# Substitutions in a minibinder against an Enterococcus effector binding protein

The target is an integron-associated effector binding protein domain-containing protein from Enterococcus, possibly just one domain of it: MDYYKKRIHDLAILGRLGRQQSDETSTWIQLLWFEFEQYLTELQPLFTQPLTEETVDCWGISSDQDTFLAPPEKEGLYLAGIQVKKGTVAPKGWTYWELPDQDYLVLKTNVLLVDQTVKEIFEVILPKEQVILTGAIQEFYAATDTPGELWLYCPIESSIELEKHHSTLLKR

The starting binder has 67 residues: MKDRFVKVGLKQKDGDDFAVKVMIDDDVFFVTVDKNNNVKEADVLFSPDGAEVTDEILEEIQEILSQ

Predicted complex (target, then binder):
Amino acid sequence: MDYYKKRIHDLAILGRLGRQQSDETSTWIQLLWFEFEQYLTELQPLFTQPLTEETVDCWGISSDQDTFLAPPEKEGLYLAGIQVKKGTVAPKGWTYWELPDQDYLVLKTNVLLVDQTVKEIFEVILPKEQVILTGAIQEFYAATDTPGELWLYCPIESSIELEKHHSTLLKR
Amino acid sequence: MKDRFVKVGLKQKDGDDFAVKVMIDDDVFFVTVDKNNNVKEADVLFSPDGAEVTDEILEEIQEILSQ
């Protein structure tokens, strides 16, 4: 499985905010993406190019209530959105998040294989690279990719450096 | 057709075909259609109760996409 490391700076997202439902049968993240699609054209005044699902890269950003760590066991947040310039003013109904500058392990997968890919990340790739997750795995959907393909952005830190610090890894 | 909660996503080009997400109640399917909206296949993307893609589901999806 091909993967690489990348540092990302100045990542700012405008999106539709969802909160984890207590009902385990809820499809709240999927509903949020349908909502995002429904309202995407409201962001058009912020861009010079037409906004469609075929022309815009999308981010699925997971957070707990305070940070971009993996959600606590019961209540998490998710933002279905697009990257904007840092400091963009959110229109009514939209949520603006800035993510911290962060190193990521990045790999491509698809919506049918995500669970298998995440398992390989935890069991094989992170140990091999001597890194640990420092936050939630973020999702990136490139407009130019085949439908159903996505990139997993796994926030990482060296496990050798972390022997000097205690850190918490969150799991999905 | 039963009273169902239905959402249909935007079609995305996939070679000579298209991919579209269809939600029926709590189940989300990843559906491949041709240029005439004929369903070629579907996969379960998310289903809390372990739905399977049956001939009945494919017929229901086809009916939904033909509206």
């Amino acid at each position: 499985m091909d993967y690489y490391k990348k540092r990302i700076h100045d990542l700012a997202i405008l999106g539709r905010l969802g909160r984890q439902q207590s009902d385990e049968t809820s499809t709240w993240i999927q509903l949020l993406w349908f909502e995002f699609e429904q309202y995407l054209t409201e962001l058009q005044p912020l861009f010079t190019q037409p906004l469609t699902e075929e022309t815009v890269d999308c981010w699925g950003i997971s957070s707990d209530q305070d940070t971009f760590l993996a959600p606590p066991e019961k209540e998490g947040l998710y933002l279905a959105g697009i990257q904007v310039k840092k400091g963009t003013v959110a229109p009514k109904g939209w949520t603006y998040w800035e993510l911290p500058d962060q190193d990521y392990l990045v790999l491509k997968t698809n919506v049918l294989l995500v669970d298998q890919t995440v398992k390989e990340i935890f069991e094989v790739i992170l140990p091999k690279e001597q890194v640990i997750l420092t936050g939630a795995i973020q999702e990136f959907y490139a407009a130019t990719d085949t439908p159903g393909e996505l990139w997993l952005y796994c926030p990482i830190e060296s496990s050798i450096e972390l022997e000097k610090h205690h850190s918490t890894l969150l799991k999905r | 057709m039963k009273d169902r909660f239905v959402k249909v996503g935007l079609k995305q080009k996939d070679g000579d075909d298209f991919a579209v997400k269809v939600m029926i109640d709590d189940d989300v399917f990843f559906v491949t259609v041709d240029k005439n909206n004929n369903v070629k296949e579907a996969d379960v993307l998310f289903s809390p109760d372990g739905a399977e893609v049956t001939d009945e589901i494919l017929e229901e999806i086809q009916e939904i996409l033909s509206q």

The target's site combines a helical face (including Thr27, Gln30, Leu31, Phe34 and Glu37) with loops carrying Thr25, Ser26, Glu53, Glu54, Val111, Leu112 and the stretch from Ala142 to Gly148. All structures and outcomes here are computed predictions, untested by experiment. Each mutant is built from and compared with the baseline, the best binder so far.

## V8L/Q12V

Q: Binder Val8 grazes target Phe34, while binder Gln12 hydrogen-bonds to target Glu53 and rests against Pro147. What do leucine and valine do in their places?

A: They are expected to reduce affinity greatly. The mutant cannot be placed reliably, and neither substitution can be blamed alone.

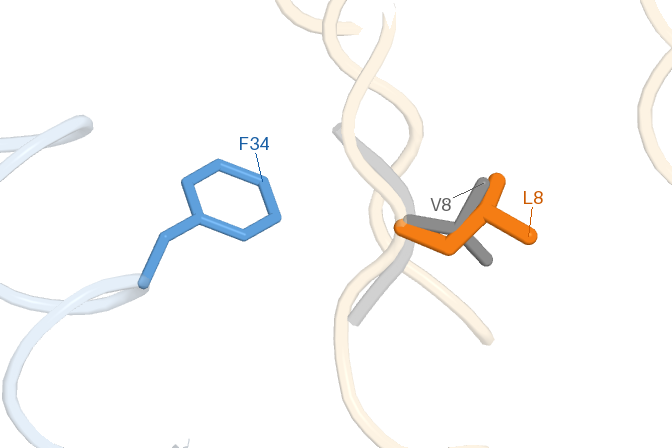
V8L near target Phe34, overlaid on the baseline pose, with the old side chain gray, the new one orange and target residues blue. The close-ups each come from a single predicted structure, whose polar contacts are dashed; the text goes by what most predictions agree on, which may be fewer bonds.

## V28L

Q: Val28, on the binder's fourth strand, meets target Gln30. How does leucine compare?

A: It is computed to be strongly unfavorable. No dependable pose emerges; perhaps the longer side chain crowds the helix.

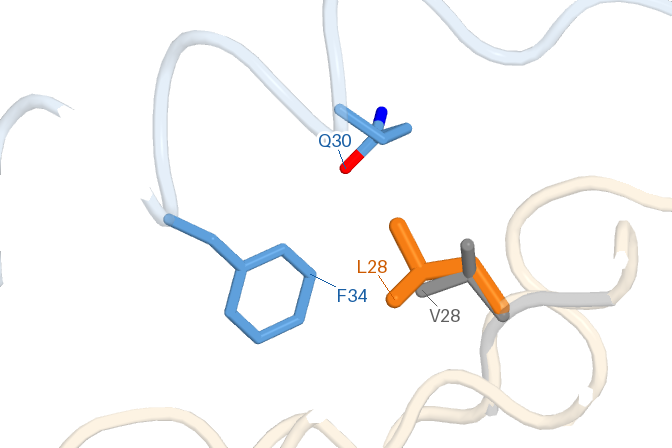
V28L overlaid on the baseline pose near target Gln30 and Phe34.

## K7S

Q: Lys7, on the binder's first strand, lies against target Phe34. What happens with serine?

A: Serine is expected to reduce affinity. It still touches Phe34, and binder Gln12 gains packing with target Glu53, but so short a side chain probably covers less of the ring.

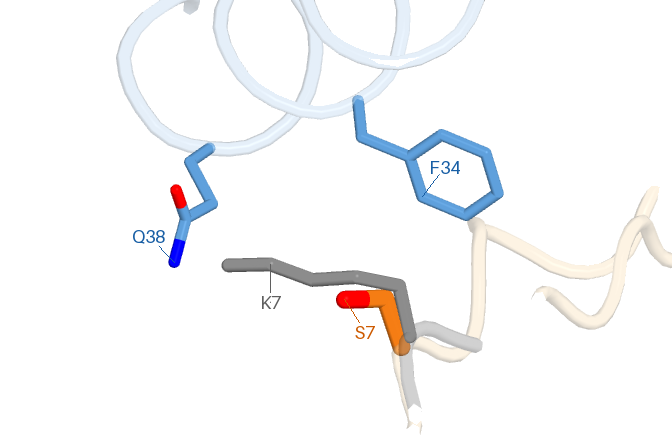
K7S with target Phe34 and Gln38.

## P48R

Q: Binder loop residue Pro48 contacts target Thr27. What does arginine change?

A: Predicted affinity is essentially unchanged, so the baseline stays. Arg48 only brushes target Asp23 and Glu24, forming no salt bridge, and binder Met23 loses contact with target Gln30.

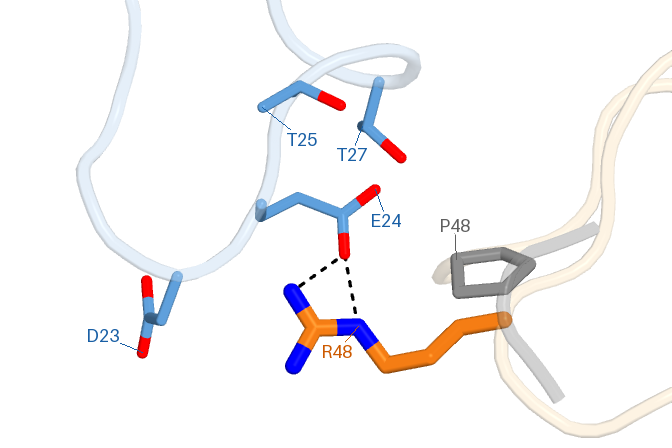
P48R with target Asp23, Glu24, Thr25 and Thr27.

## M23F/F30L

Q: Binder Met23 spans target Gln30, Leu31 and Phe34, and binder Phe30 covers target Pro147 and Gly148. What follows from phenylalanine at 23 and leucine at 30?

A: The pair is computed to be highly unfavorable, leaving the pose uncertain. Both stay hydrophobic, so shape may matter at one or both positions.

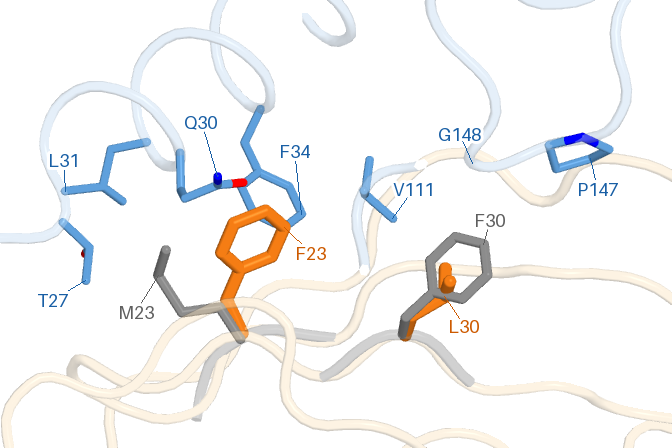
M23F/F30L overlaid on the baseline pose near target Gln30, Leu31, Phe34 and Pro147.

## D26E

Q: Binder loop residue Asp26 skims target Thr25 and Thr27. How does glutamate fare?

A: It is expected to enhance affinity, and this mutant becomes the baseline. The same light contacts remain, so they do not explain the gain.

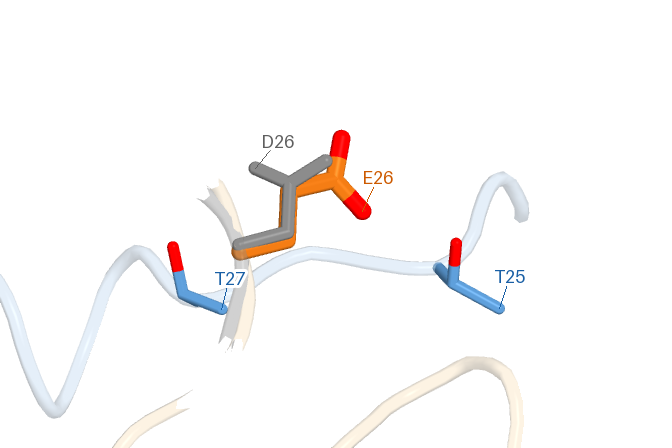
D26E with target Thr25 and Thr27.

## V8F

Q: Val8, on the binder's first strand, has little contact with target Phe34. What does phenylalanine do here?

A: This substitution is computed to be very unfavorable. The ring still only grazes Phe34, and binder Leu10 loses its packing against target Glu37. The bulk may displace the neighboring loop.

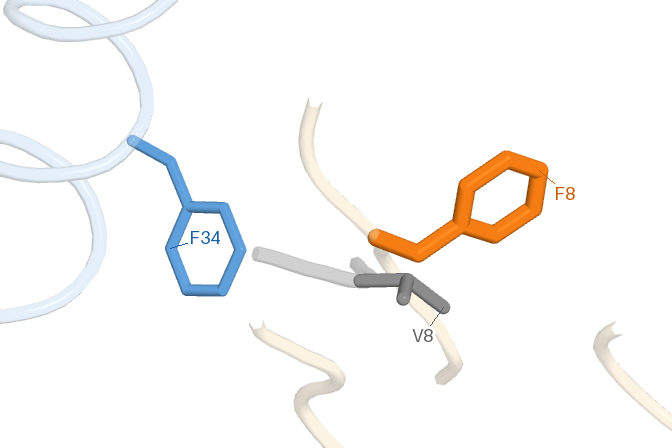
V8F with target Phe34.

## K7F/L10D

Q: Binder Lys7 contacts target Phe34. Binder Leu10 lies against target Glu37 and Glu53, with a backbone hydrogen bond to Glu37. What about phenylalanine at 7 and aspartate at 10?

A: A large drop in affinity is expected, and no reliable pose is found. Aspartate might repel the glutamates, though its effect is not isolated.

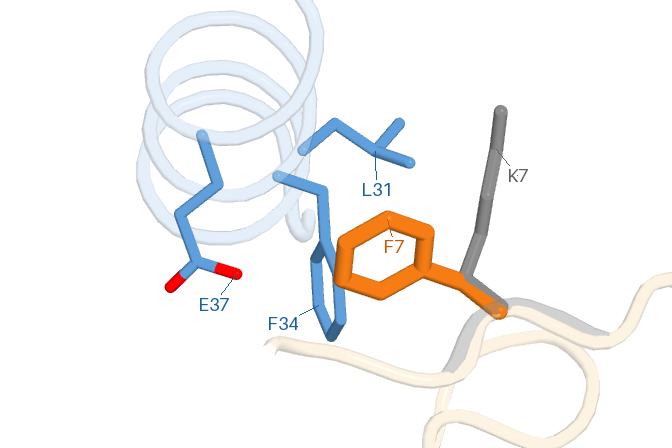
K7F overlaid on the baseline pose near target Leu31, Phe34 and Glu37.

## K13E

Q: Lys13, on the binder's second strand, makes a backbone hydrogen bond to target Glu54. What does reversing its charge do?

A: The reversal is expected to reduce affinity sharply. The binder's placement becomes uncertain, plausibly because a positive charge suits this acidic loop.

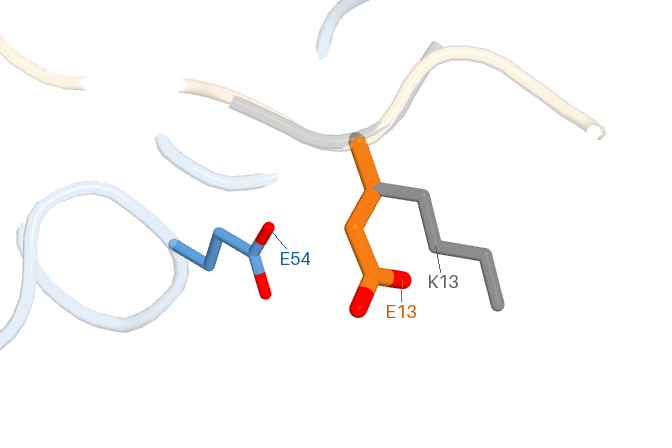
K13E overlaid on the baseline pose near target Glu54.

## V8T/D14G

Q: Binder Val8 brushes target Phe34, and binder Asp14 leans on target Pro147. How do threonine and glycine compare?

A: Together they are computed to be strongly unfavorable, with no trustworthy pose. Glycine may loosen the second strand, but threonine could also be responsible.

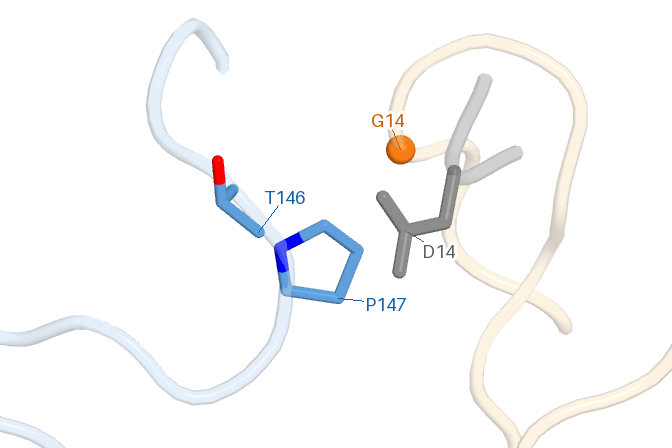
D14G with target Thr146 and Pro147.

## F46H

Q: Phe46, on the binder's fifth strand, sits against target Ser26, Thr27 and Gln30. What happens with histidine?

A: Histidine is computed to be favorable and joins Glu26 in the baseline. It keeps those contacts and adds hydrogen bonds to Ser26 and Thr27. A polar ring probably suits these hydroxyl-bearing residues better.

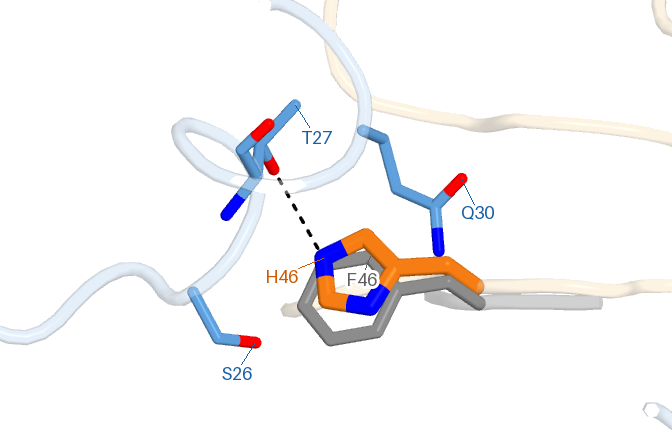
F46H with target Ser26, Thr27 and Gln30.

## V8I/L45Q

Q: Binder Val8 is at the edge of target Phe34, and binder Leu45 contacts target Val111. What do isoleucine and glutamine bring?

A: They are expected to reduce affinity severely, and the pose is unresolved. Glutamine may spoil a hydrophobic contact, although position 8 is also suspect.

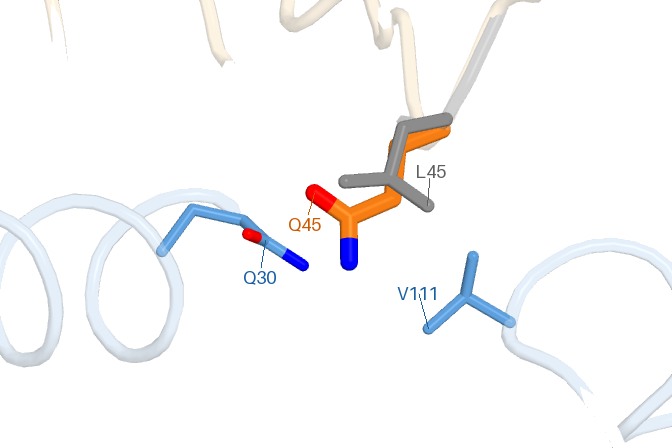
L45Q overlaid on the baseline pose near target Gln30 and Val111.

## G9K/E26T

Q: In the binder's loops, Gly9 skims target Phe34 and Glu37, and Glu26 skims target Thr25 and Thr27. How do lysine and threonine fare?

A: This mutant is computed to be highly unfavorable and has no settled placement. The loop may need glycine's flexibility, but the helpful Glu26 is also gone.

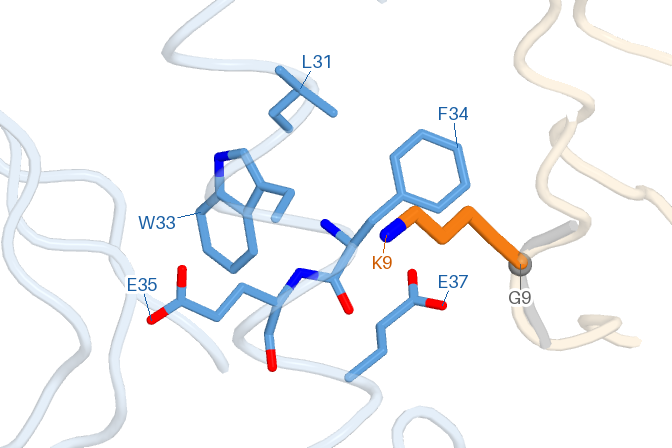
G9K overlaid on the baseline pose near target Trp33, Phe34 and Glu37.

## Q12R/K21R

Q: Binder Gln12 hydrogen-bonds to target Glu53 and touches Pro147, while binder Lys21 lies against target Phe34. What if both become arginine?

A: The pair is expected to enhance affinity, and both enter the baseline. Arg12 contacts target Glu54 and Pro147 and hydrogen-bonds to the backbone of Ala143 and Asp145. Arg21 keeps Phe34 and forms a salt bridge with target Glu37, while binder Phe30 gains target Val111. Arginine's reach and hydrogen-bond donors likely suit this acidic surface, though the credit cannot be divided.

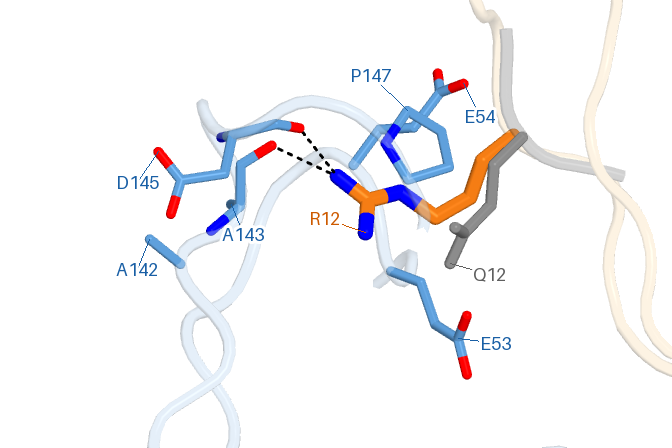
Q12R with target Glu53, Glu54, Ala143, Asp145 and Pro147.

## M23F/E26D

Q: Binder Met23 covers target Gln30, Leu31 and Phe34. Binder Glu26 now rests against target Thr25, with a backbone hydrogen bond to Thr27. What follows from phenylalanine at 23 and aspartate at 26?

A: The result is computed to be very unfavorable. Phe23 keeps its partners, but Asp26 loses Thr25. Binder Lys7 replaces Phe5 against target Leu31, and Arg12 loses its bonds to the target backbone. The rigid ring may shift the binder, though this mutant also undoes an earlier gain.

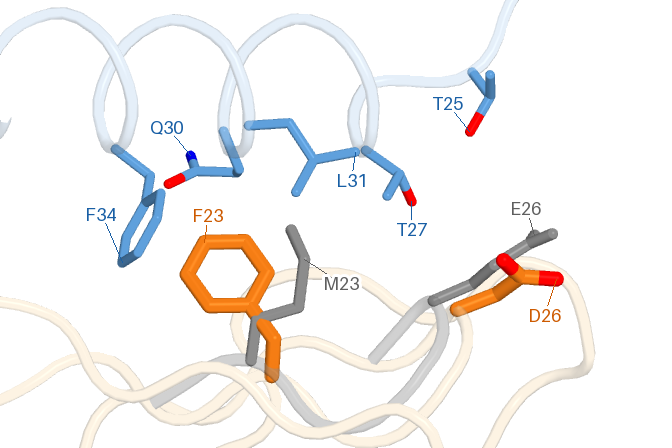
M23F/E26D with target Thr25, Thr27, Gln30, Leu31 and Phe34.

## A19D

Q: Ala19, on the binder's third strand, touches target Pro147. How does aspartate compare?

A: It is expected to reduce affinity greatly. Asp19 makes no lasting contact, and binder Arg12 loses target Ala143, Asp145 and Pro147. A charge against the proline probably drives this loop away.

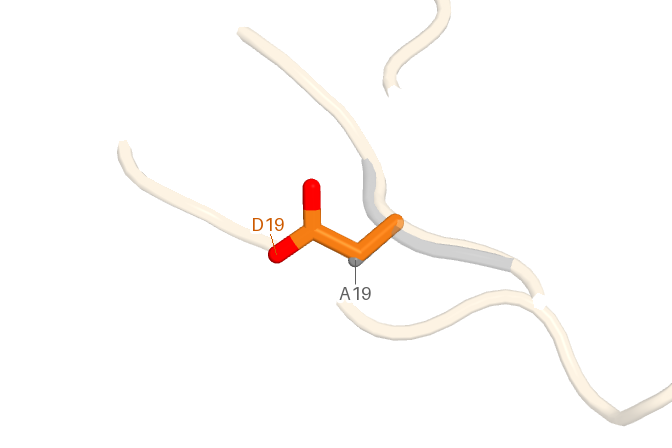
A19D, with the baseline binder overlaid on the new pose and no target residue near enough to draw.

## G9I/D14L

Q: Binder Gly9 grazes target Phe34 and Glu37, and binder Asp14 contacts target Pro147. What do isoleucine and leucine do?

A: They are computed to be strongly unfavorable. Ile9 meets target Gln30 and Phe34, and Leu14 keeps Pro147. Binder Leu10 gains target Trp33 but loses its hydrogen bond to Glu37, while binder Arg12 trades its bonds to the target backbone for a salt bridge with Glu37. The added packing apparently cannot offset this rearrangement.

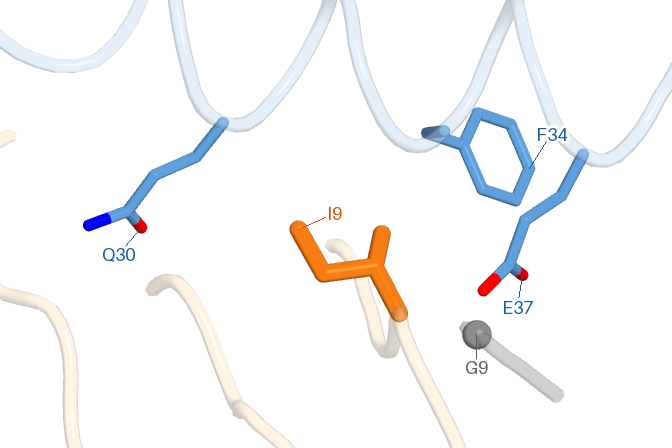
G9I with target Gln30, Phe34 and Glu37.

## L10V/R21W

Q: Binder Leu10 contacts target Glu37 and bonds to it through the backbone. Binder Arg21 touches target Phe34 and pairs with Glu37. What about valine and tryptophan?

A: A steep loss of affinity is expected. Val10 keeps Glu37 and adds target Glu53, but Trp21 turns to target Gln30 and Val111, giving up the salt bridge. Binder Val28 loses Phe34, Phe30 loses Val111, and His46 loses its bond to target Thr27. Crowding by tryptophan is a plausible but unisolated cause.

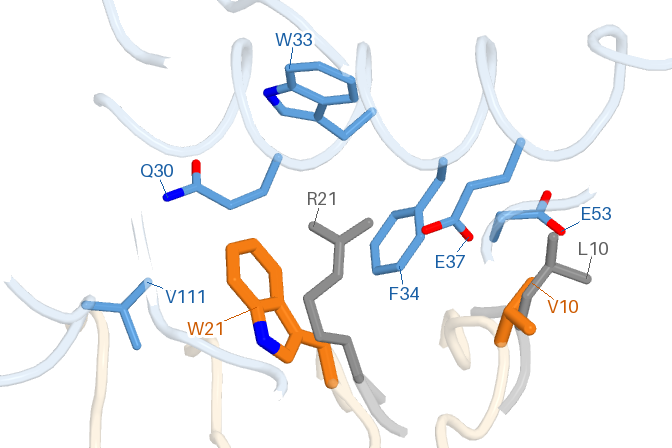
L10V/R21W with target Gln30, Phe34, Glu37, Glu53 and Val111.

## K13G

Q: Binder Lys13 bonds to target Glu54 through its backbone. What happens with glycine?

A: Glycine is computed to be highly unfavorable. The binder adopts a different pose, with Gly13 just brushing target Tyr96. Like glutamate, glycine removes a positive charge that may help hold this strand by the acidic loop.

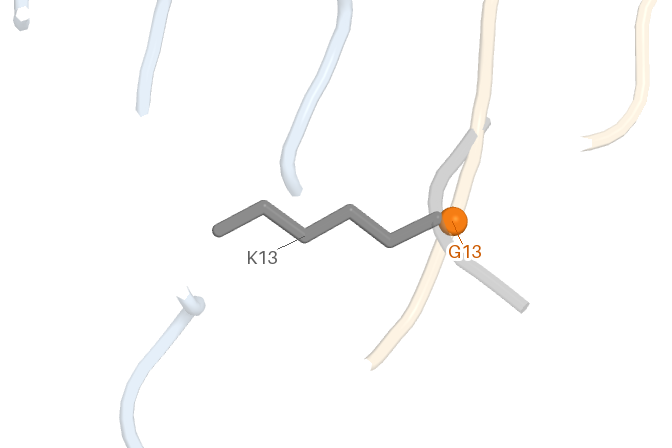
K13G, with the baseline binder overlaid on the new pose and no target residue near enough to draw.

## What the target wants

The best design carries Q12R/K21R/D26E/F46H, has a confidently modelled interface, and is expected to bind far better than the start: MKDRFVKVGLKRKDGDDFAVRVMIDEDVFFVTVDKNNNVKEADVLHSPDGAEVTDEILEEIQEILSQ

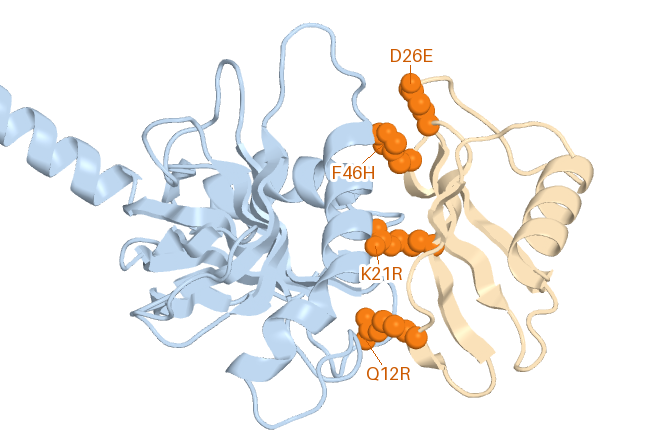
The final complex, with the target pale blue, the binder pale orange and the changed side chains as orange spheres.

The predictions favor positive side chains toward the target's acidic patches: binder Arg12 and Lys13 near target Glu54, and Arg21 at target Glu37. At the target's polar stretch from Thr25 to Thr27, they favor binder Glu26 and a hydrogen-bonding ring, His46.

Elsewhere they favor keeping the existing fit. Binder Phe5, Lys7, Leu10, Met23 and Val28 cover the target's helical face, while binder Ala19, Phe30 and Leu45 supply nonpolar contacts around target Pro147 and Val111.

They disfavor added bulk at binder positions 8 and 28, serine at 7, an acid at 19 and loss of lysine at 13. Replacing binder Gly9 or Met23 also looks risky, although those changes appear only alongside others.